# Mutating a minibinder against a DUF3304 protein

The target is a DUF3304 domain-containing protein from Neisseriales.

Target sequence: MRHPSLAPQVLLYLLTLLSLGACESMARPATIGAGARVVNTMSNATIVHASFNGQGMGGGGGEECCVSVPEKWQPGMMATIEWTKDPSPDTNPGGINPPRYNPDGTTTPEVIKWYAIHKANYTQHSITIPVPPYQEVGALVLVFLPCDKVYPLIDTKELGRVLGNLRGREDRYPEIIHRLGASATCQP

Starting binder sequence: SEEEEIINFFKKNMGVDPDEDPEEYDKYVELAIEYAEKVFGMSLITFVRAVKKADEDGEHKDFREQAARNMKRELLKLYAKYLKEKKKRKQ

Computed backbone of the complex, before any changes:
Amino acid sequence: MRHPSLAPQVLLYLLTLLSLGACESMARPATIGAGARVVNTMSNATIVHASFNGQGMGGGGGEECCVSVPEKWQPGMMATIEWTKDPSPDTNPGGINPPRYNPDGTTTPEVIKWYAIHKANYTQHSITIPVPPYQEVGALVLVFLPCDKVYPLIDTKELGRVLGNLRGREDRYPEIIHRLGASATCQP
Amino acid sequence: SEEEEIINFFKKNMGVDPDEDPEEYDKYVELAIEYAEKVFGMSLITFVRAVKKADEDGEHKDFREQAARNMKRELLKLYAKYLKEKKKRKQ
Repeated sequence: MRHPSLAPQVLLYLLTLLSLGACESMARPATIGAGARVVNTMSNATIVHASFNGQGMGGGGGEECCVSVPEKWQPGMMATIEWTKDPSPDTNPGGINPPRYNPDGTTTPEVIKWYAIHKANYTQHSITIPVPPYQEVGALVLVFLPCDKVYPLIDTKELGRVLGNLRGREDRYPEIIHRLGASATCQP
Repeated sequence: SEEEEIINFFKKNMGVDPDEDPEEYDKYVELAIEYAEKVFGMSLITFVRAVKKADEDGEHKDFREQAARNMKRELLKLYAKYLKEKKKRKQ
């Protein structure tokens, strides 16, 4: 019987098993579906649509189901956020206001023409940023801020801290900007 | 009913619910009636139905979504102004 020669082989086998287990646990993080929406704090622009790592949402603030987010946050997580911005939602070039619709809600050739010009002035944006830490996925809310900045709110507690208790306040959007520590203006 | 259609529009597009805050809802409806008539030349219910139909059918959807986004943006401003003025009248 050769105890010393068997012990090294058992130890090597155990070390190999530990290495394989570690690799498997790191290979593919689980994901969860989160309700997704836009919060636009800009007063002079609107968000037409946006995406989070290629997963789209409408700009109107309606909740989309669903966007996939890793269930557990890890250091080094990145998000690519893309959006289409309407920088002048009230007018066309030259200060031209939208024409009236028909009283029955149908469009006119003038409305269609106005909109075609309007869409041509949309701007396209993309940024890749670190995902802020989260302990629990509550939702995915893209908060659009002055100066073409965007903040992805994911953490349940952060969602409550930033967006909570603002119903009926006249300063709702300035307060969101403040809670995120962002600038209300684009000047250096 | 027309009332239910308007309520559903505000719940879905603005997060405004008469069961949670009826004064807020009533004021938003008042502002929306005025906005729809002045800006689009139509009644609020006609506007709400046009947005819903465009969403369901896809025809002219971009126009209707942009119009709804612009209404939301303007109503938020007007309501904030109303709250500020209401607060001043108390003092």

All structures here are computed, and each mutation's effect is inferred from how a prediction model rates the interface, with nothing measured.

Round 1. The first mutation is R64->Y, in the binder's fourth helix. The arginine rests against target Y101 and hydrogen bonds to the backbone of target G105. Computed binding goes up sharply, and this variant becomes the parent sequence. The tyrosine keeps both contacts and adds packing against target T107. Its rigid ring probably fits this loop better than a flexible, charged chain, while still offering a hydrogen bond donor.

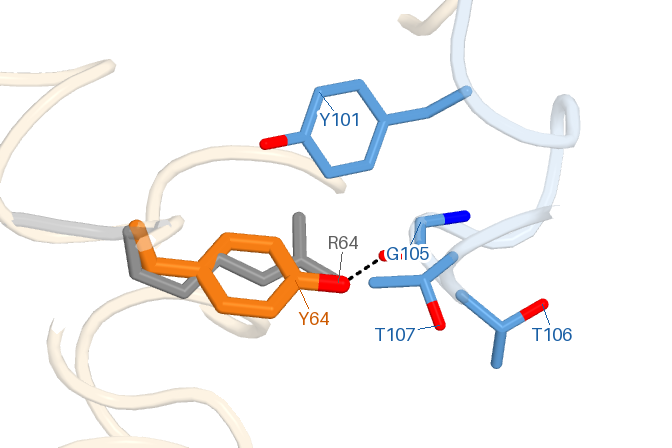
R64->Y near target Y101, G105 and T107, with the old side chain in gray, the new one in orange and target residues in blue. Each close-up shows one of several predicted models, with close polar atoms joined by dashes; the text follows the consensus of the predictions, so the two can differ.

Round 2. Further along helix 4, L76->D replaces a leucine that lies against target Y173. The variant ranks far worse, so the parent sequence stays. The aspartate still touches Y173 and even hydrogen bonds to it, but binder K72 loses its bond to the backbone of target G60. The new bond likely cannot repay the cost of putting a charge where a hydrophobic side chain met the ring.

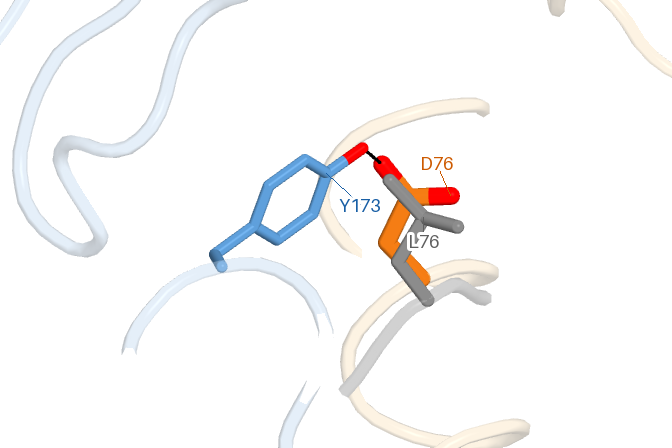
L76->D beside target Y173.

Round 3. D62->E lengthens an acidic side chain in helix 4 that forms a salt bridge with target K119. Predicted affinity holds about level, and the mutation is not kept. Glutamate preserves the bridge and adds packing and a hydrogen bond with target Y115, while binder Q66 loses its bonds to target H118 and Y122. Either acid seems able to serve here.

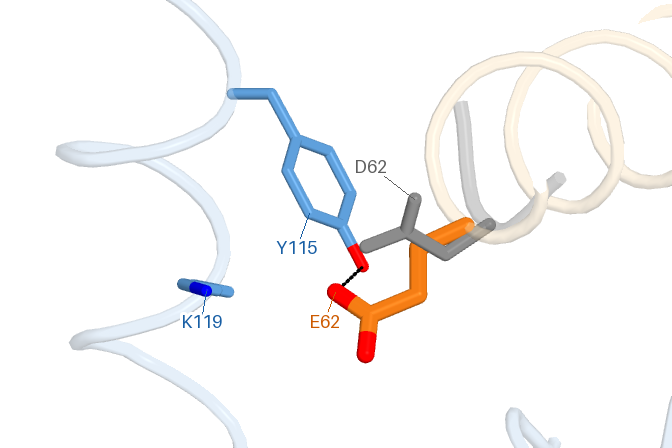
D62->E with target Y115 and K119.

Round 4. Two helix 4 mutations come together, D62->Q and A67->M. The aspartate pairs with target K119, and the alanine only grazes target Y101. The pair is predicted to diminish binding and is dropped. Q62 contacts target Y115 but has no charge for a salt bridge. M67 packs against target Y101, while binder E37, K38 and F40 lose backbone hydrogen bonds with target R100 and Y101. Either the missing charge or crowding by methionine could be responsible.

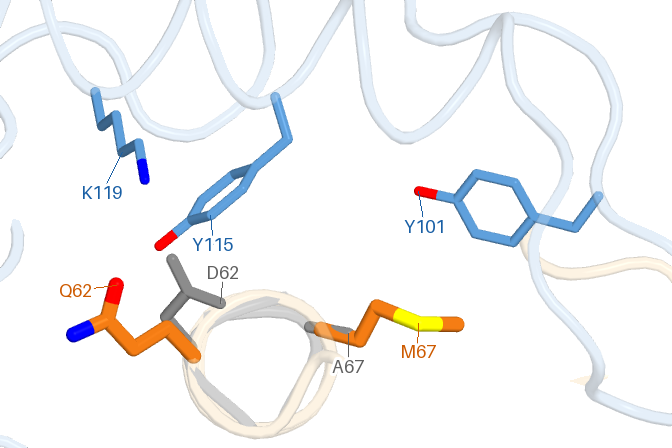
D62->Q and A67->M with target Y101, Y115 and K119.

Round 5. Q66->K and N70->T change neighboring turns of helix 4. The glutamine hydrogen bonds to target D86, H118 and Y122 and leans on Y115, while the asparagine touches target P89 and bonds to its backbone. Predicted affinity falls steeply, and the parent sequence stands. The variant cannot be placed reliably on the target, so there are no new contacts to explain the fall or separate the mutations.

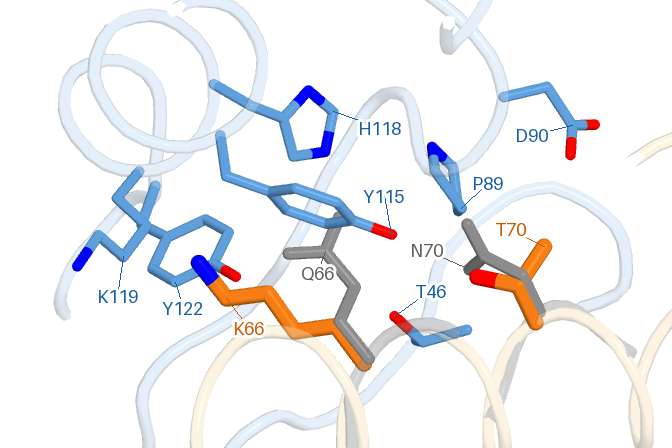
Q66->K and N70->T laid onto the parent's pose, near target P89, Y115, H118 and Y122.

Round 6. This round combines E37->Q in helix 2 with Y64->F in helix 4. The glutamate's backbone bonds to target R100, and the tyrosine contacts target Y101, T107 and G105. Computed binding drops a long way, and neither mutation is kept. F64 retains the ring packing but lacks the hydroxyl to bond with the G105 backbone, and Q37 hardly reaches R100. The hydroxyl is a plausible cause, though it is not tested alone, and binder D62 also loses its salt bridge.

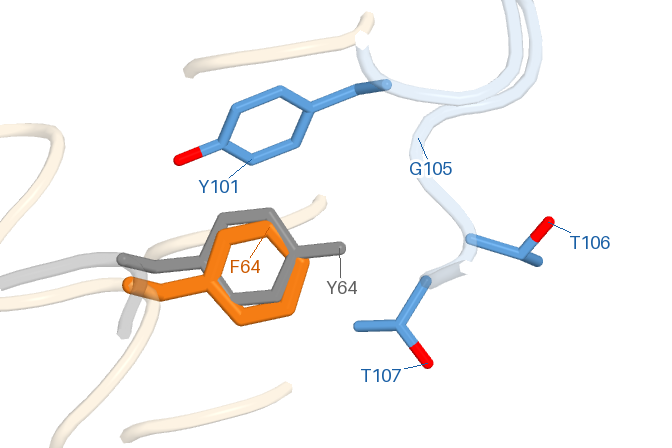
Y64->F beside target Y101, G105 and T107.

Round 7. N13->L alters a helix 1 residue that just brushes target G61. With it comes M42->H, at a loop methionine nestled against target Y101, P103 and G105. The result ranks far worse and is discarded. No dependable model of the complex emerges. A stiff, polar histidine may be a poor substitute for a methionine that can mold itself to the target loop, but the leucine could also contribute.

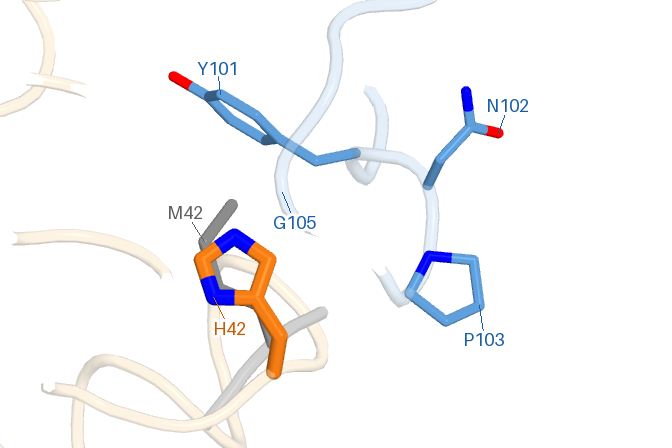
M42->H near target Y101, P103 and G105.

Round 8. F40->L replaces a helix 2 phenylalanine that packs against target Y101 and shares a backbone hydrogen bond with it. This single mutation is predicted to diminish binding greatly, so phenylalanine stays. The variant's position on the target is too uncertain to read contacts from. Since leucine is also hydrophobic, the size or flat shape of the ring probably matters.

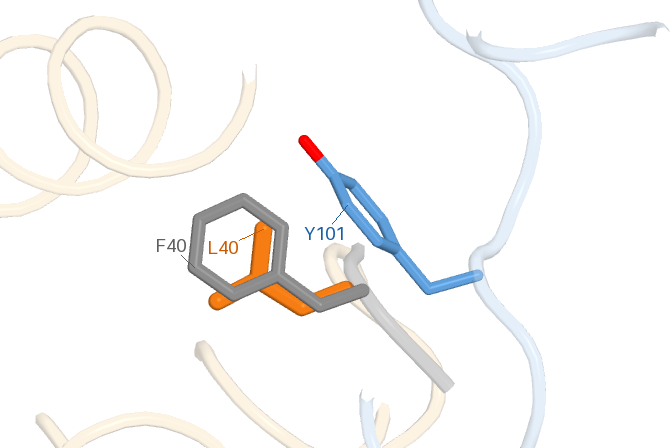
F40->L laid onto the parent's pose, beside target Y101.

Round 9. N70->I and K77->R both sit in helix 4, where the asparagine bonds to the backbone of target P89 and the lysine skims target S43. The variant ranks about the same, leaving the parent sequence in place. I70 packs against P89 without the hydrogen bond, and R77 finds no lasting partner. Binder Q66 now bonds to the P89 backbone instead of target H118 and Y122, which may compensate.

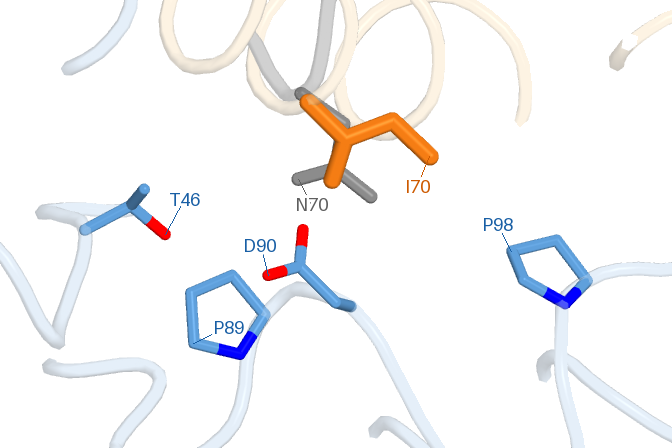
N70->I near target P89, D90 and P98.

Round 10. Next in helix 4 are Q66->N and R73->F. The glutamine bonds to target D86, H118 and Y122. The arginine forms a salt bridge with target D90, bonds to the S43 backbone and touches target T46 and P89. Computed binding goes down sharply, and the pair is set aside. N66 keeps only the Y122 bond and its packing on target Y115. F73 lies along target S43 through T46 and P89, but that packing may not replace arginine's polar contacts. Either mutation could account for the drop.

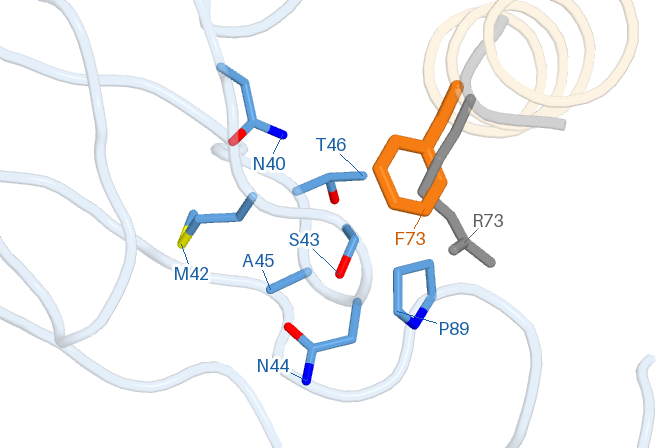
R73->F with target S43, N44, A45, T46 and P89.

Round 11. The binder takes T46->H in helix 3 and N70->L in helix 4. The threonine sits against target D104, and the asparagine against target P89. This combination ranks worse and is not carried forward. H46 still meets D104 and adds a bond to the backbone of target P103, while L70 shifts to target P98. Leaving P89, which isoleucine still touched, may be the cost, although histidine's bulk could matter too.

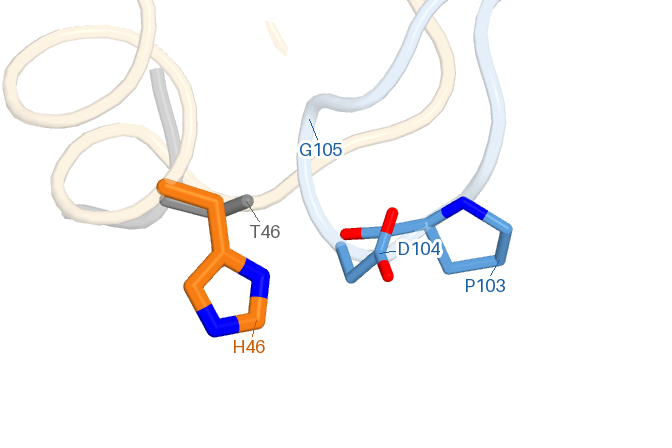
T46->H beside target P103, D104 and G105.

Round 12. H60->N changes a binder loop residue that packs against target T107 and I112, and Q66->N shortens the glutamine that reaches target D86, H118 and Y122. Predicted affinity falls, so the parent sequence is unchanged. N60 makes only glancing contact, and N66 rests on target Y115 without those hydrogen bonds. Both replacements are smaller, and one or both may be too short to fill the space.

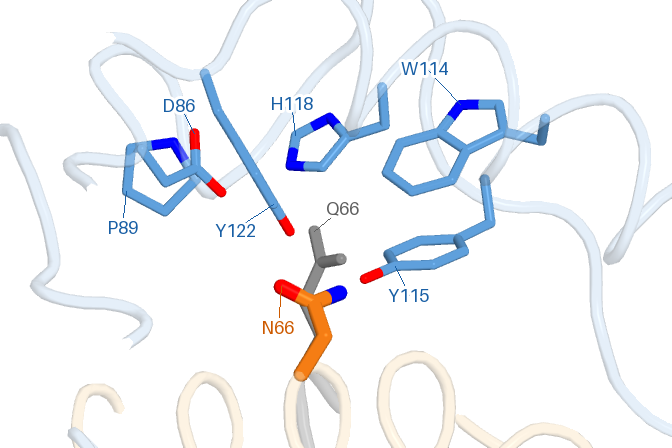
Q66->N among target D86, Y115, H118 and Y122.

Round 13. E20->W replaces a loop glutamate that pairs with target R167, and Q66->F replaces the glutamine bonded to target D86, H118 and Y122. Together they are predicted to boost binding, and both enter the parent sequence. W20 scarcely meets R167, whereas F66 packs against W114, Y115 and H118 on a target helix. A ring may suit this aromatic patch better than hydrogen bonds that compete with water. That makes F66 the likelier contributor, but neither mutation is tested alone. The gain comes despite binder E37 and F40 losing their backbone bonds, which suggests those are dispensable.

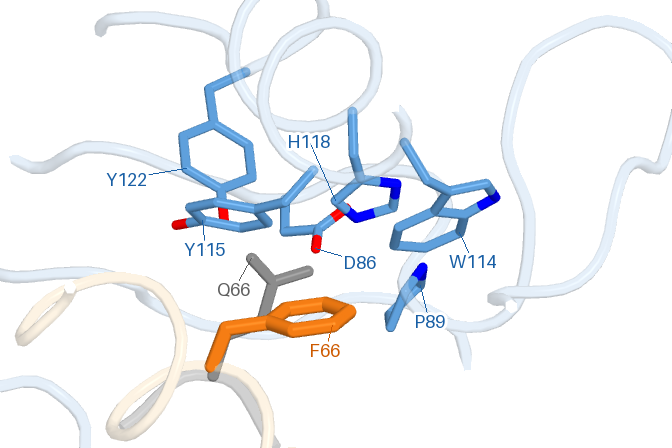
Q66->F among target W114, Y115, H118 and Y122.

Round 14. In helix 1, K12->S swaps out a lysine whose backbone hydrogen bonds to the backbone of target G62. Computed binding is essentially unchanged, and lysine is retained. Serine makes the same bond, so the side chain probably matters little to this contact.

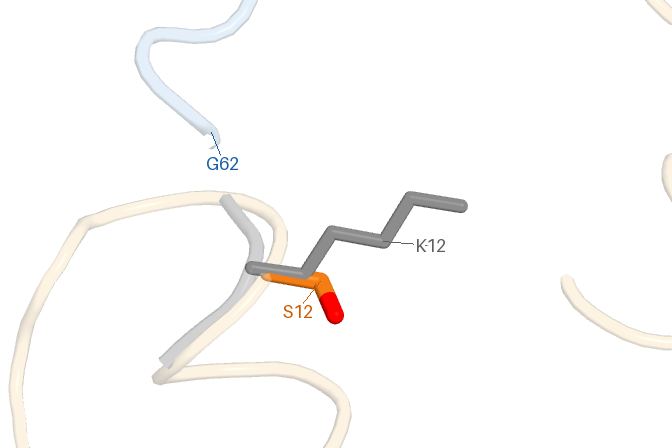
K12->S beside target G62.

Round 15. T46->Q in helix 3 is paired with D62->F in helix 4. The threonine touches target D104, while the aspartate contacts target Y115 and bridges to K119. The variant ranks far below the parent sequence and is dropped. Q46 leaves D104 and only brushes target P103. F62 packs against Y115 without the salt bridge, and binder F63 loses its own contact with that tyrosine. As in round 4, removing the acid is a plausible cause, with a second mutation clouding the picture.

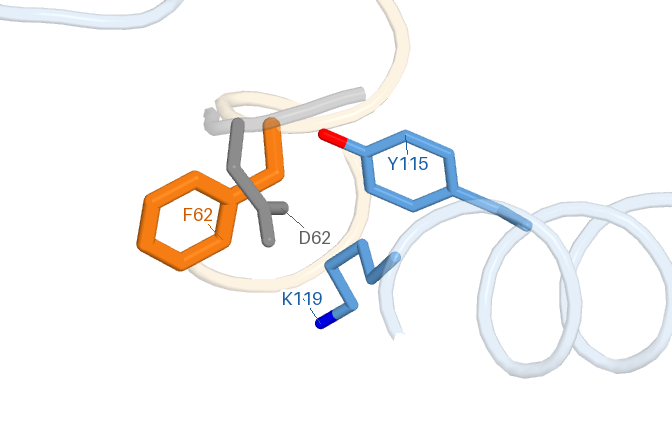
D62->F with target Y115 and K119.

Round 16. D21->I changes a loop aspartate that forms a salt bridge with target R167, and T46->A trims the helix 3 threonine next to target D104. Computed binding goes down, and neither is adopted. I21 is left with faint contact to R167, and A46 with faint contact to target P103. The lost charge pair, the lost packing or both could explain the decline.

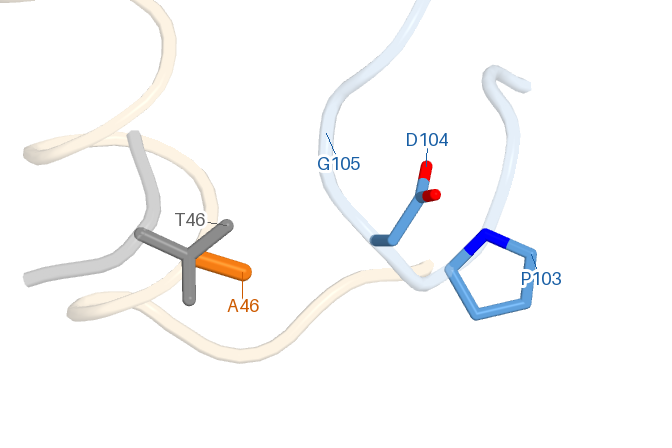
T46->A near target P103, D104 and G105.

The best design overall is the round 13 variant, which carries E20->W, R64->Y and Q66->F. It ranks far better than the start, and its interface is predicted with confidence.

Final binder sequence: SEEEEIINFFKKNMGVDPDWDPEEYDKYVELAIEYAEKVFGMSLITFVRAVKKADEDGEHKDFYEFAARNMKRELLKLYAKYLKEKKKRKQ

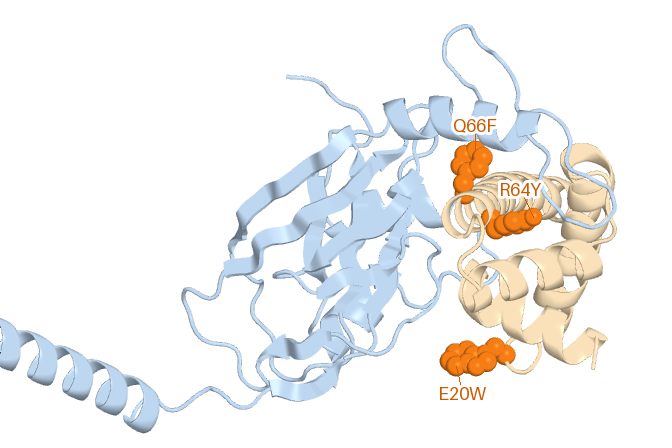
The final complex, with the target in pale blue, the binder in pale orange and side chains that differ from the start as orange spheres.

Against this target, the predictions favor an interface carried mainly by binder helix 4. They prefer tyrosine at 64 to pack on the target loop and bond to its G105 backbone, and probably an aromatic ring at 66 against target W114, Y115 and H118. Binder F63 packs alongside them, though it is never varied. The clearest residues to preserve are binder F40, whose ring meets target Y101, and the hydrophobic L76, which meets target Y173. Leucine at 40 and aspartate at 76 each sharply lower predicted affinity.

Paired mutations give less certain support for an acid at binder position 62 facing target K119, arginine at 73 facing target D90, methionine at 42 and threonine at 46. Positions 12 and 77 appear more forgiving. The predictions argue against trading the charges at 62 or 73 for rings, or shortening 66 to asparagine. An extra hydrogen bond alone is no assurance of better computed binding.